User: I want to understand what a 94-residue minibinder needs in order to hold a largely helical face of nucleoside 2-deoxyribosyltransferase from Planctomycetota. The face mixes greasy patches, two tryptophans and several charged side chains. Here are the two chains I'm starting from.
Target: MKIFLAGIMQGSHFGTLVHDQQYRQSLRTILEAHWPQAEVYDPFAGHANSISYSRNRAREVFLEHVDMCRRADLVIAFIPEASLGTAIEIWEAWQHGRTVVTISPMVHNWVVLLASAKVYRDQEEFQAALHSGQIDSLVKKSKTAKTD
Starting binder: GLEGLSPNELGKVLLAREMLRELRALQREGRRRVRSGIGRREVRQMLRDAAFRIDIADYMFARAPRQFQAQLRENAREIWRNIKRELREAIRAN

In silico complex, binder last:
Amino acid sequence: MKIFLAGIMQGSHFGTLVHDQQYRQSLRTILEAHWPQAEVYDPFAGHANSISYSRNRAREVFLEHVDMCRRADLVIAFIPEASLGTAIEIWEAWQHGRTVVTISPMVHNWVVLLASAKVYRDQEEFQAALHSGQIDSLVKKSKTAKTD
Amino acid sequence: GLEGLSPNELGKVLLAREMLRELRALQREGRRRVRSGIGRREVRQMLRDAAFRIDIADYMFARAPRQFQAQLRENAREIWRNIKRELREAIRAN
């Protein structure tokens, strides 16, 4: 099972992501405990200084991440605020029939609502849904629809 | 008009328009920082960020319905030219 963690990278509005590292580590730990065999990809872990990339390198990395979102079994998006790159990532995953689950306070954002199978206000809601088996059911429904 | 677009086509246009709004917000932020005394290092960082955001936006523009693509790209090019001009002029005044 391939899981892509979409979210704000250092290339966002403020140029720093230090406060987000602990959030992503916590999320990764929860996911690896629930799905011990899952491949969890966190693009920040390999690209912590992406704001310093050349224009060409940044474009290559963006396109690679979009391709990974098209092929993931589950995309988990953390979107505390607007992000162009993340919006495209979840759009592409949705377009390719992948399950998108979003953690965001942006309950009126049409891209989030359109692309996401479910939106959770925060990590606590997401955790509860994960432990209840709701996320497992969403992923299973997507796979069953494809095989039909 | 947006009439007659499929849900998929409509979604692409709305996402492309959101990206234009984000680029205009970046232009406003650049103007604010110029008024507050922007330095050469900060200008270089903003130009790199703007160039990357333009590339991301262009990805979606290319996938919008054909009748919208030219105007979306023209608007983005104008914003990019203005950002470059305004930021570069700010460091030349020093």
């Amino acid at each position: 099972m391939k899981i892509f963690l979409a979210g704000i990278m250092q290339g966002s509005h403020f140029g720093t992501l230090v406060h987000d590292q602990q959030y992503r580590q916590s999320l990764r730990t929860i996911l690896e405990a629930h799905w011990p065999q899952a491949e969890v990809y966190d693009p920040f872990a390999g690209h912590a200084n992406s704001i310093s990339y050349s224009r060409n390198r940044a474009r290559e990395v963006f396109l690679e991440h979009v391709d990974m979102c098209r092929r993931a079994d589950l995309v988990i998006a953390f979107i505390p605020e607007a992000s162009l790159g993340t919006a495209i990532e979840i759009w592409e995953a949705w377009q390719h029939g992948r399950t998108v689950v979003t953690i965001s306070p942006m309950v009126h954002n049409w891209v989030v609502l359109l692309a996401s199978a479910k939106v959770y206000r925060d990590q606590e809601e997401f955790q509860a849904a994960l432990h209840s088996g709701q996320i497992d059911s969403l992923v299973k429904k997507s796979k069953t629809a494809k095989t039909d | 008009g947006l009439e007659g677009l499929s849900p998929n086509e409509l979604g692409k246009v709305l996402l492309a328009r959101e990206m234009l709004r984000e680029l205009r917000a970046l232009q406003r932020e650049g103007r604010r920082r110029v008024r507050s005394g922007i330095g050469r290092r900060e200008v270089r960082q903003m130009l790199r960020d703007a160039a990357f955001r333009i590339d991301i936006a262009d990805y979606m523009f290319a996938r919008a319905p054909r009748q919208f693509q030219a105007q979306l790209r023209e608007n983005a090019r104008e914003i990019w030219r203005n950002i470059k001009r305004e930021l570069r002029e700010a460091i030349r005044a020093n």
What does the binder cover?

Expert: Two of its helices do most of the work. Helix 1 runs along the target's W91, W110 and V111, then reaches L84 and I88. Helix 2 lies over the target's F62, L63 and I88, with the target's R55, R59, R70 and E92 supplying charge around them. The structures and the effects on binding discussed here all come from models; none is a laboratory result. The starting binder is the first working design, and each variant is compared with the working design of the moment.

User: The first variant makes three changes: L14->V and R53->K, which both keep the general character of the side chain, and Y59->F, which removes a hydroxyl. Is it likely to gain or lose affinity for the target?

Expert: Likely to lose affinity, by prediction, so the starting binder stays the working design. Before the changes, the binder's L14 packs against the target's W110 and R53 against L84. Y59 sits among the target's F62, L63, I88 and E92 and hydrogen-bonds to R70 and E92. The model gives no trustworthy placement for the variant, so its new contacts can't be read. Losing the Y59 hydroxyl may contribute, since F59 cannot make those hydrogen bonds, but the three changes aren't separated.

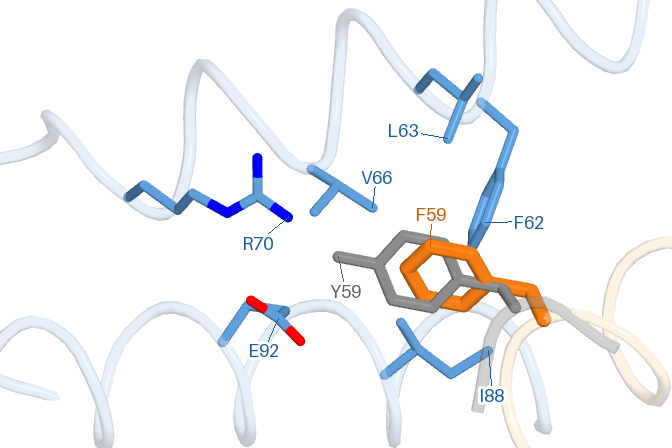
Y59->F in the binder, with the old side chain in gray, the new one in orange, and the target's F62, L63, V66, R70, I88 and E92 in blue. Each close-up shows one of several predicted models, with close polar atoms joined by dashes; the text goes by what most predictions agree on, which may be fewer bonds.

User: Next is a single change in helix 2, I56->M. I56 touches the target's F62, L84, G85 and I88. Would this variant bind better or worse than the working design?

Expert: Better, according to the prediction, and M56 is carried forward. The contacts don't explain why: M56 keeps only F62, and the neighboring M60 loses its contact with the target's W91. What can be said is that a flexible, greasy side chain is accepted at this greasy spot.

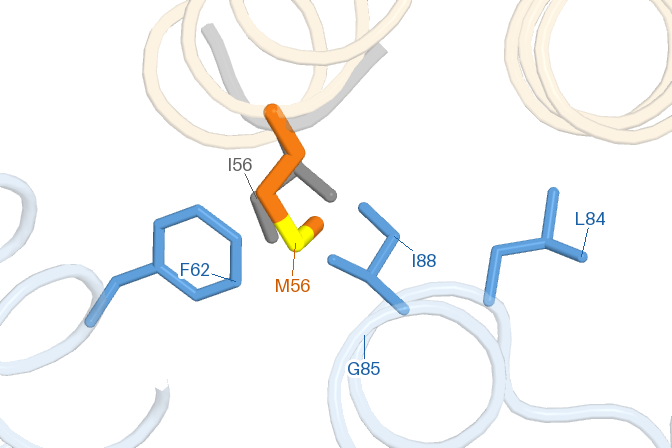
I56->M in the binder, beside the target's F62, L84, G85 and I88.

User: Now three together: G11->A in helix 1, F52->Q in helix 2, and M56->I, which restores the original residue. Do they strengthen or weaken the complex?

Expert: They strengthen it, the model predicts, and all three enter the working design. A11 still only grazes the target's tryptophans. Q52 keeps A58 but gives up F62, while I56 holds F62 and L84. Elsewhere, E22 picks up the target's A82 and M60 regains W91. Those regained contacts may help, though no single change can take the credit. I56->M was favorable alone and its reversal is tolerated here, so position 56 seems to accept either residue.

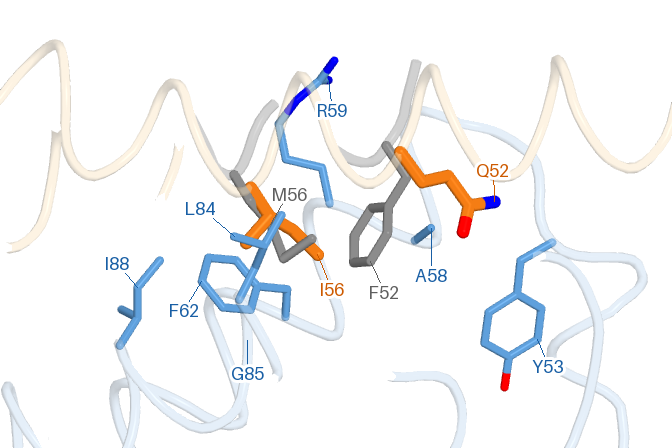
M56->I and F52->Q in the binder, near the target's Y53, A58, R59, F62, L84, G85 and I88.

User: Back to Y59, this time alone: Y59->V swaps the aromatic ring and hydroxyl for a small greasy side chain. How would you describe the impact on binding?

Expert: Negative, most likely, and by a large margin in the prediction. The working design keeps Y59. Y59 packs on the target's F62, L63, I88 and E92 and hydrogen-bonds to R70 and E92. The variant's pose is too uncertain to show what V59 touches, but valine has neither the ring nor the hydroxyl, which probably accounts for much of the loss.

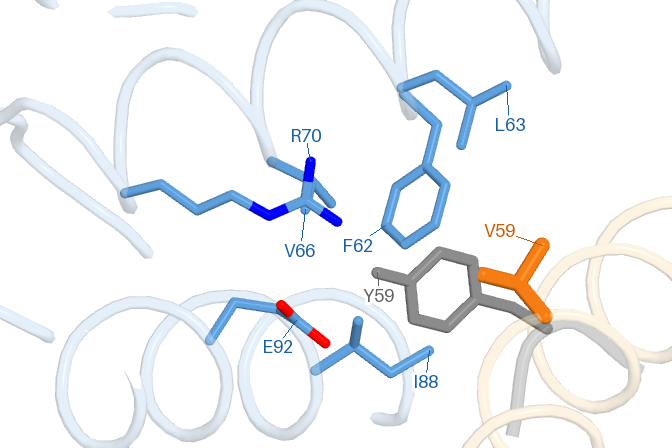
Y59->V in the binder, facing the target's F62, L63, V66, R70, I88 and E92.

User: Consider K12->Y, A25->E and A62->P together. K12 lies against the target's W91, while A25 and A62 have no lasting contact with the target. Is the complex more or less stable with them in?

Expert: More stable, as modelled, so all three are kept. Y12 still packs on the target's W91 and adds a hydrogen bond to E92, a sensible pairing for a side chain that is both aromatic and polar. E25 and P62 remain without steady contact. The whole pose shifts as well: N8 now hydrogen-bonds to the target's W91 instead of Q95, A11 packs on W91 and W110, and L15 lets go of W91 and V111. The gain therefore belongs to the set, not to Y12 alone.

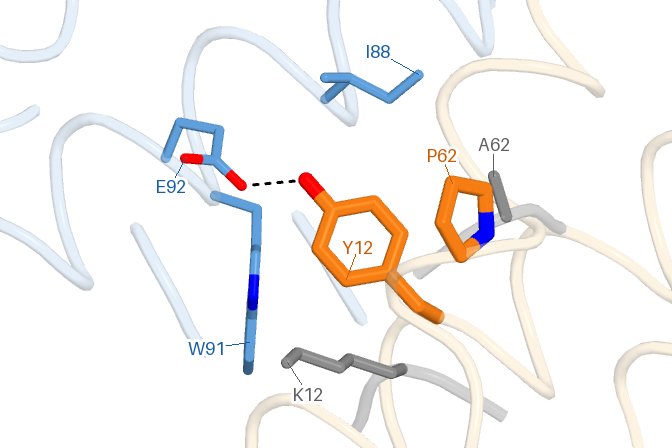
K12->Y and A62->P in the binder, with the target's I88, W91 and E92.

User: I38->L is a change in a loop, between two greasy residues of the same size, away from the target. Is affinity likely to rise or fall?

Expert: Likely to fall, and steeply, in the prediction. I38 stays in the working design. Neither residue has steady contact with the target, so the interface offers no explanation. An effect on the binder's own fold is possible, but nothing here shows it.

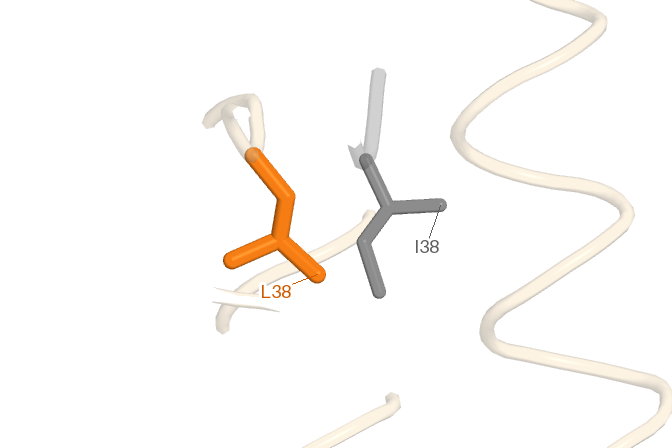
I38->L in the binder's loop, where no target residue is close enough to be drawn.

User: Two more changes away from the interface: R24->A in helix 1 and F68->Q in helix 3. Better or worse than the working design?

Expert: Neither; predicted binding is about the same, and the working design is left as it was. None of the old or new side chains steadily touches the target, which fits the flat result.

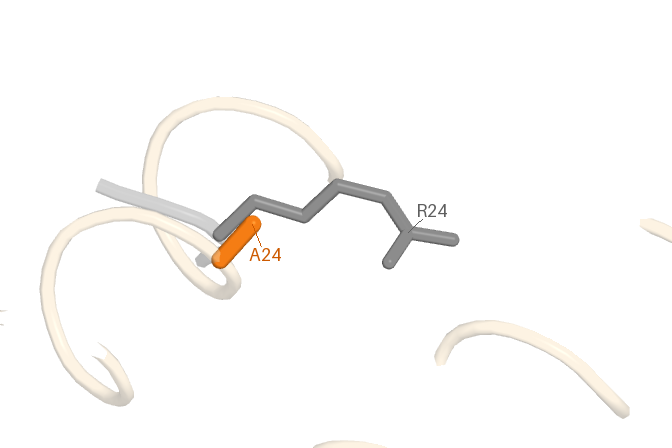
R24->A in the binder, with no target residue close enough to be drawn.

User: This variant combines N8->L, I56->V and Y59->F. N8 hydrogen-bonds to the target's W91, I56 grazes F62 and I88, and Y59 packs on F62, L63 and I88 while hydrogen-bonding to R70. Does the trio strengthen or weaken the complex?

Expert: It weakens it, and the predicted drop is large. None of the three is adopted. The model can't place this variant reliably, so there are no new contacts to compare. L8 and F59 both lack the polar groups of the residues they replace, a plausible reason for the loss, but the shares of the three changes can't be told apart.

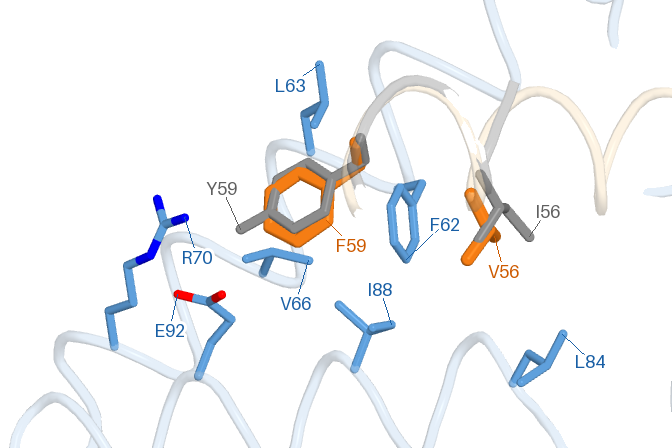
Y59->F and I56->V in the binder, around the target's F62, L63, V66, R70, L84, I88 and E92.

User: I38->L again, now paired with F68->Q. What is the likely impact on binding?

Expert: Negative, most likely, so the working design keeps I38 and F68. Both positions remain clear of the target, and Y59 even gains a hydrogen bond to the target's E92. The contacts therefore don't account for the predicted loss. I38->L has now been unfavorable both alone and in company.

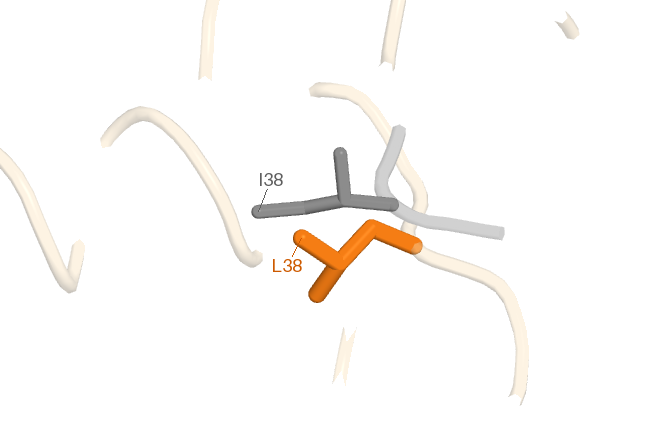
I38->L in the binder, in a region with no target residue near enough to be drawn.

User: Now I54->M and D55->N in helix 2. I54 brushes the target's R55, and D55 forms a salt bridge with that same arginine. With the negative charge gone from position 55, is the complex more or less stable?

Expert: More stable, the prediction says, and M54 and N55 join the working design. N55 hydrogen-bonds to the target's R55, at both backbone and side chain, and packs on R59. The binder's D58 now forms a salt bridge with R55, and R48 hydrogen-bonds to the backbone of I51. So the target's arginine still has an acidic partner, which may be why losing D55 is affordable. M54 merely brushes R55, as I54 did, and the two changes aren't tested apart.

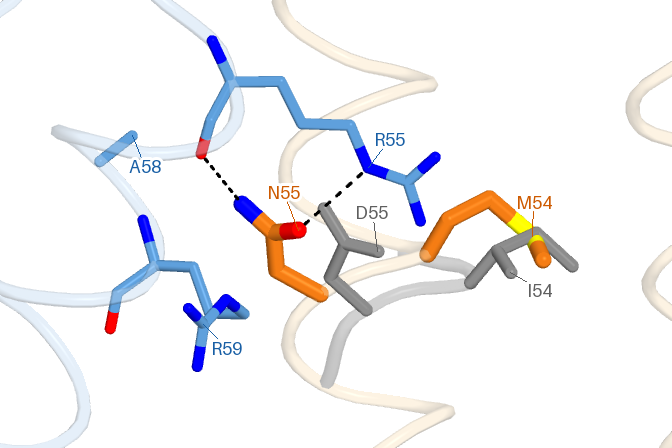
D55->N and I54->M in the binder, by the target's R55, A58 and R59.

User: What about N55->D, restoring the acid, together with R53->F, where R53 just grazes the target's G11? Gain or loss of affinity?

Expert: A loss is likely, and a large one by prediction, so R53 and N55 stay. The variant has no dependable pose, leaving the new contacts unknown. Restoring D55 puts the hydrogen bonds of N55 at risk, while F53 swaps a charged side chain for a bulky greasy one. Which matters more is unresolved.

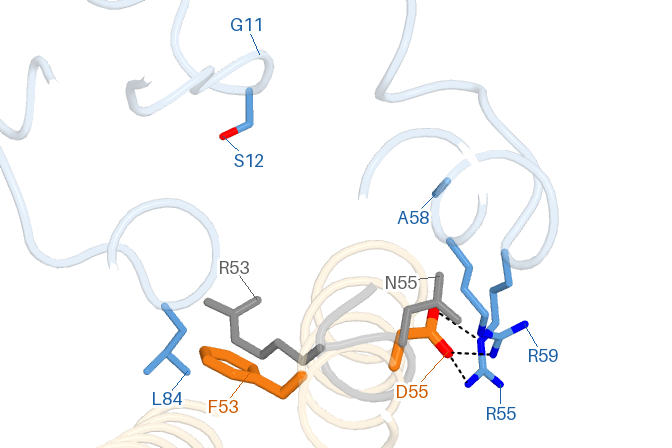
N55->D and R53->F in the binder, near the target's G11, S12, R55, A58, R59 and L84.

User: Three changes come next: N8->M, M54->E and D58->Q. N8 hydrogen-bonds to the target's W91, M54 lies near R55, and D58 holds R55 in a salt bridge. Does this variant bind better or worse?

Expert: Worse, and far worse in the model's ranking. The working design doesn't change. Again the placement is too unsure to read. Q58 has no charge to offer the target's R55 and M8 can't replace the side-chain hydrogen bonding of N8, so either could hurt; E54, though acidic, doesn't rescue the set.

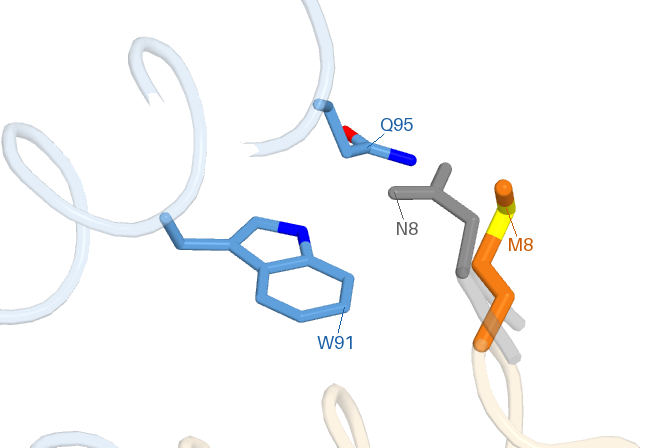
N8->M in the binder, close to the target's W91 and Q95.

User: Q45->T and M60->F, both in helix 2. Q45 has no steady contact, while M60 packs on the target's L84 and I88. Stronger or weaker?

Expert: Weaker, with a large predicted loss, and both original residues are retained. No reliable pose emerges for T45 or F60. A rigid ring may fit less well than flexible methionine between L84 and I88, but that is tentative, because Q45->T comes along with it.

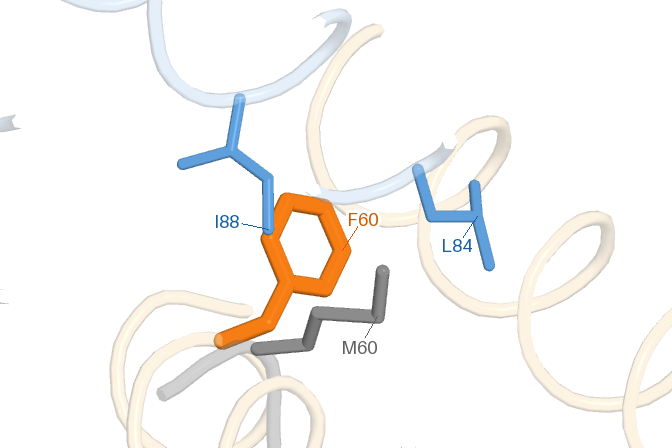
M60->F in the binder, against the target's L84 and I88.

User: L15->N is a single change in helix 1, putting a polar side chain where leucine packs on the target's W110. What impact would you expect?

Expert: Negative, most likely, and strongly so in the prediction. L15 remains. The model finds no settled pose for the variant, but the likely reason is simple: asparagine is a poor substitute for a greasy side chain against tryptophan. As the only change, it carries the whole loss.

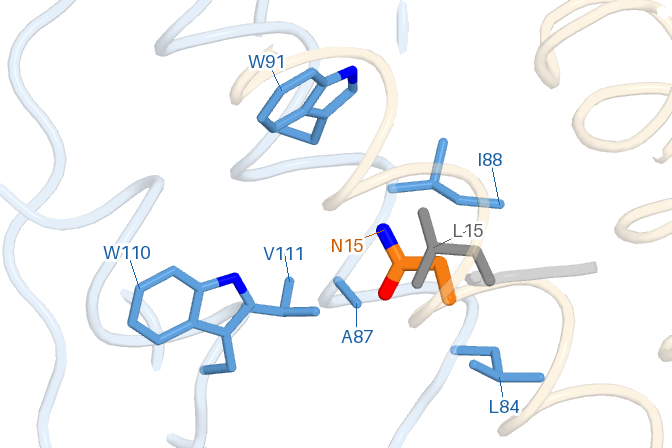
L15->N in the binder, with the target's L84, A87, I88, W91, W110 and V111.

User: Now greasier side chains: A11->L, D49->M and I56->V. A11 packs on the target's W91 and W110, D49 touches nothing steadily, and I56 packs on F62. More or less stable?

Expert: Less stable, by prediction, so none is carried forward. L11 keeps both tryptophans and adds the target's V111, M49 reaches F14, and V56 holds F62. Yet L15 loses W110. The larger L11 may be crowding its neighbor, which would mean that added contacts don't guarantee a better fit, though the three changes remain entangled.

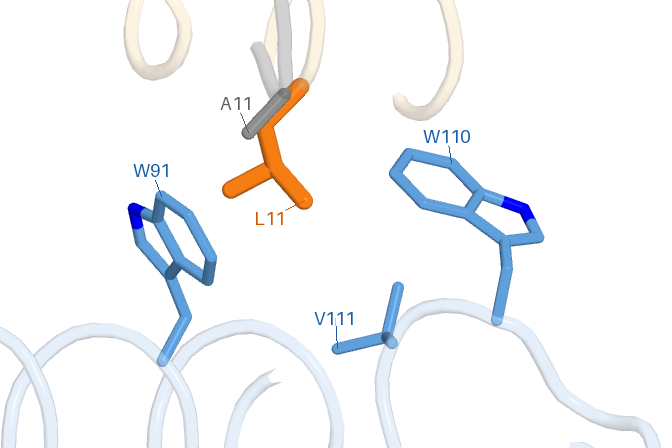
A11->L in the binder, beside the target's W91, W110 and V111.

User: This one has N8->D, M54->I and Y59->F. Y59 now packs on the target's F62, L63, V66 and I88 and hydrogen-bonds to R70 and E92. Does affinity go up or down?

Expert: Down, most likely, and far down in the prediction. The working design holds. D8 hydrogen-bonds to both W91 and Q95 of the target, and I54 packs on R55, so those sites look no poorer. F59 keeps the greasy packing but loses both hydrogen bonds, the clearest deficit in the modelled contacts and a probable contributor.

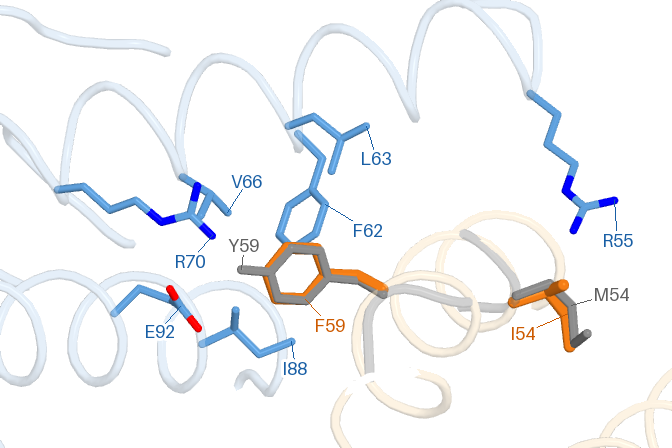
Y59->F and M54->I in the binder, near the target's R55, F62, L63, V66, R70, I88 and E92.

User: E18->M, M46->R and D49->E: E18 packs on the target's L84, and the other two have no steady contact. Better or worse than the working design?

Expert: Worse, by a wide predicted margin, and all three are left out. M18 moves to the target's A82 and A87, R46 still touches nothing steadily, and E49 packs on I51. N8 trades its hydrogen bond with W91 for one with Q95, Y59 loses V66, and M60 loses L84. Those disturbed contacts may matter, but they don't identify the change responsible.

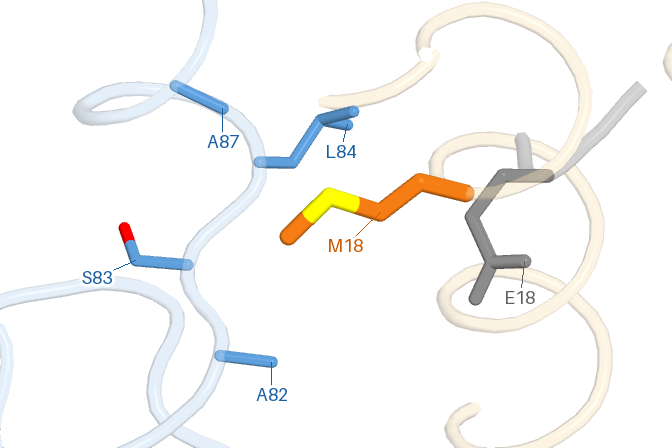
E18->M in the binder, by the target's A82, S83, L84 and A87.

User: Last, N8->E alone, which replaces a neutral polar side chain with a longer, charged one. Does it strengthen or weaken the complex?

Expert: It weakens it, with a large predicted loss, so N8 stays. E8 only skims the target's W91 and Q95, and the hydrogen bond to W91 is gone. Y59 also loses V66. The missing hydrogen bond is the likeliest reason.

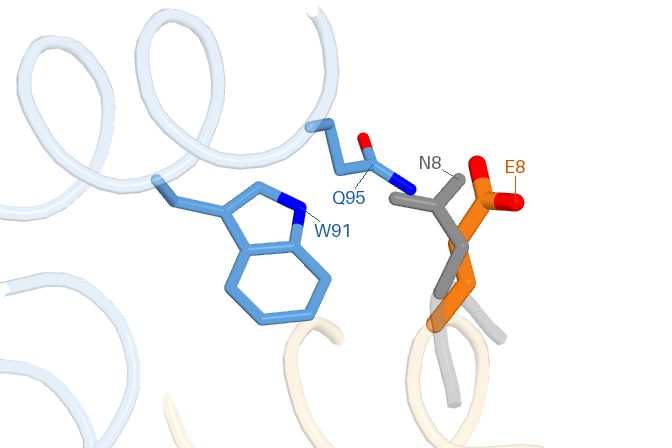
N8->E in the binder, facing the target's W91 and Q95.

User: So which design finishes ahead, and how does it differ from the start?

Expert: The working design set by I54->M and D55->N is the overall best, predicted to bind far better than the starting binder. It carries G11->A, K12->Y, A25->E, F52->Q, I54->M, D55->N and A62->P, with I56 back to its original identity.
Final binder: GLEGLSPNELAYVLLAREMLRELRELQREGRRRVRSGIGRREVRQMLRDAAQRMNIADYMFPRAPRQFQAQLRENAREIWRNIKRELREAIRAN

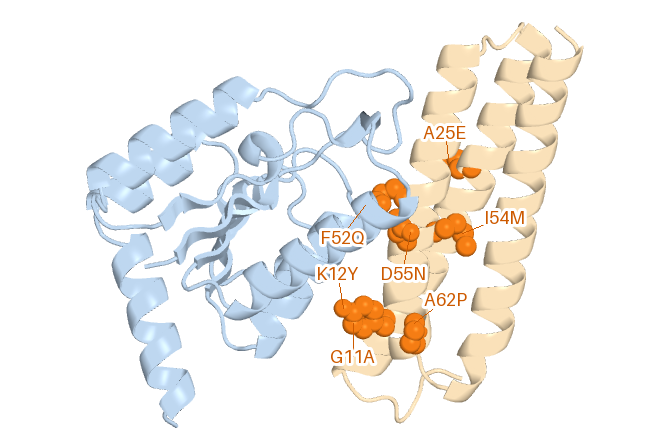
The whole final complex, with the target in pale blue, the binder in pale orange, and side chains that differ from the start shown as orange spheres.

User: What does this target want from a binder?

Expert: The predictions favor a tyrosine at 59 above all. Its ring packs among the target's F62, L63, V66 and I88 while its hydroxyl allows hydrogen bonding near R70 and E92. Valine fails there alone, and phenylalanine appears only in losing combinations.

At the tryptophan end, they favor a greasy L15 against W110 and a neutral, hydrogen-bonding N8 near W91. Glutamate fails alone at 8, and L8, M8 and D8 all sit in losing sets. A small A11 and an aromatic, polar Y12 belong to improved designs, but their separate contributions are unknown.

Around the target's R55, the favored arrangement is N55 for hydrogen bonding with D58 for the salt bridge; putting an acid back at 55 coincides with a loss, though R53->F comes with it. Over the greasy patch, position 56 accepts isoleucine or methionine, while valine appears only in losing sets. M60 is worth keeping, with the caution that phenylalanine there was never tried alone.

What to avoid, then, is polar replacement of L15, loss of the tyrosine at 59, and filling space merely to collect contacts. Leave I38 alone too: its change to leucine is unfavorable both times, for reasons the interface doesn't reveal.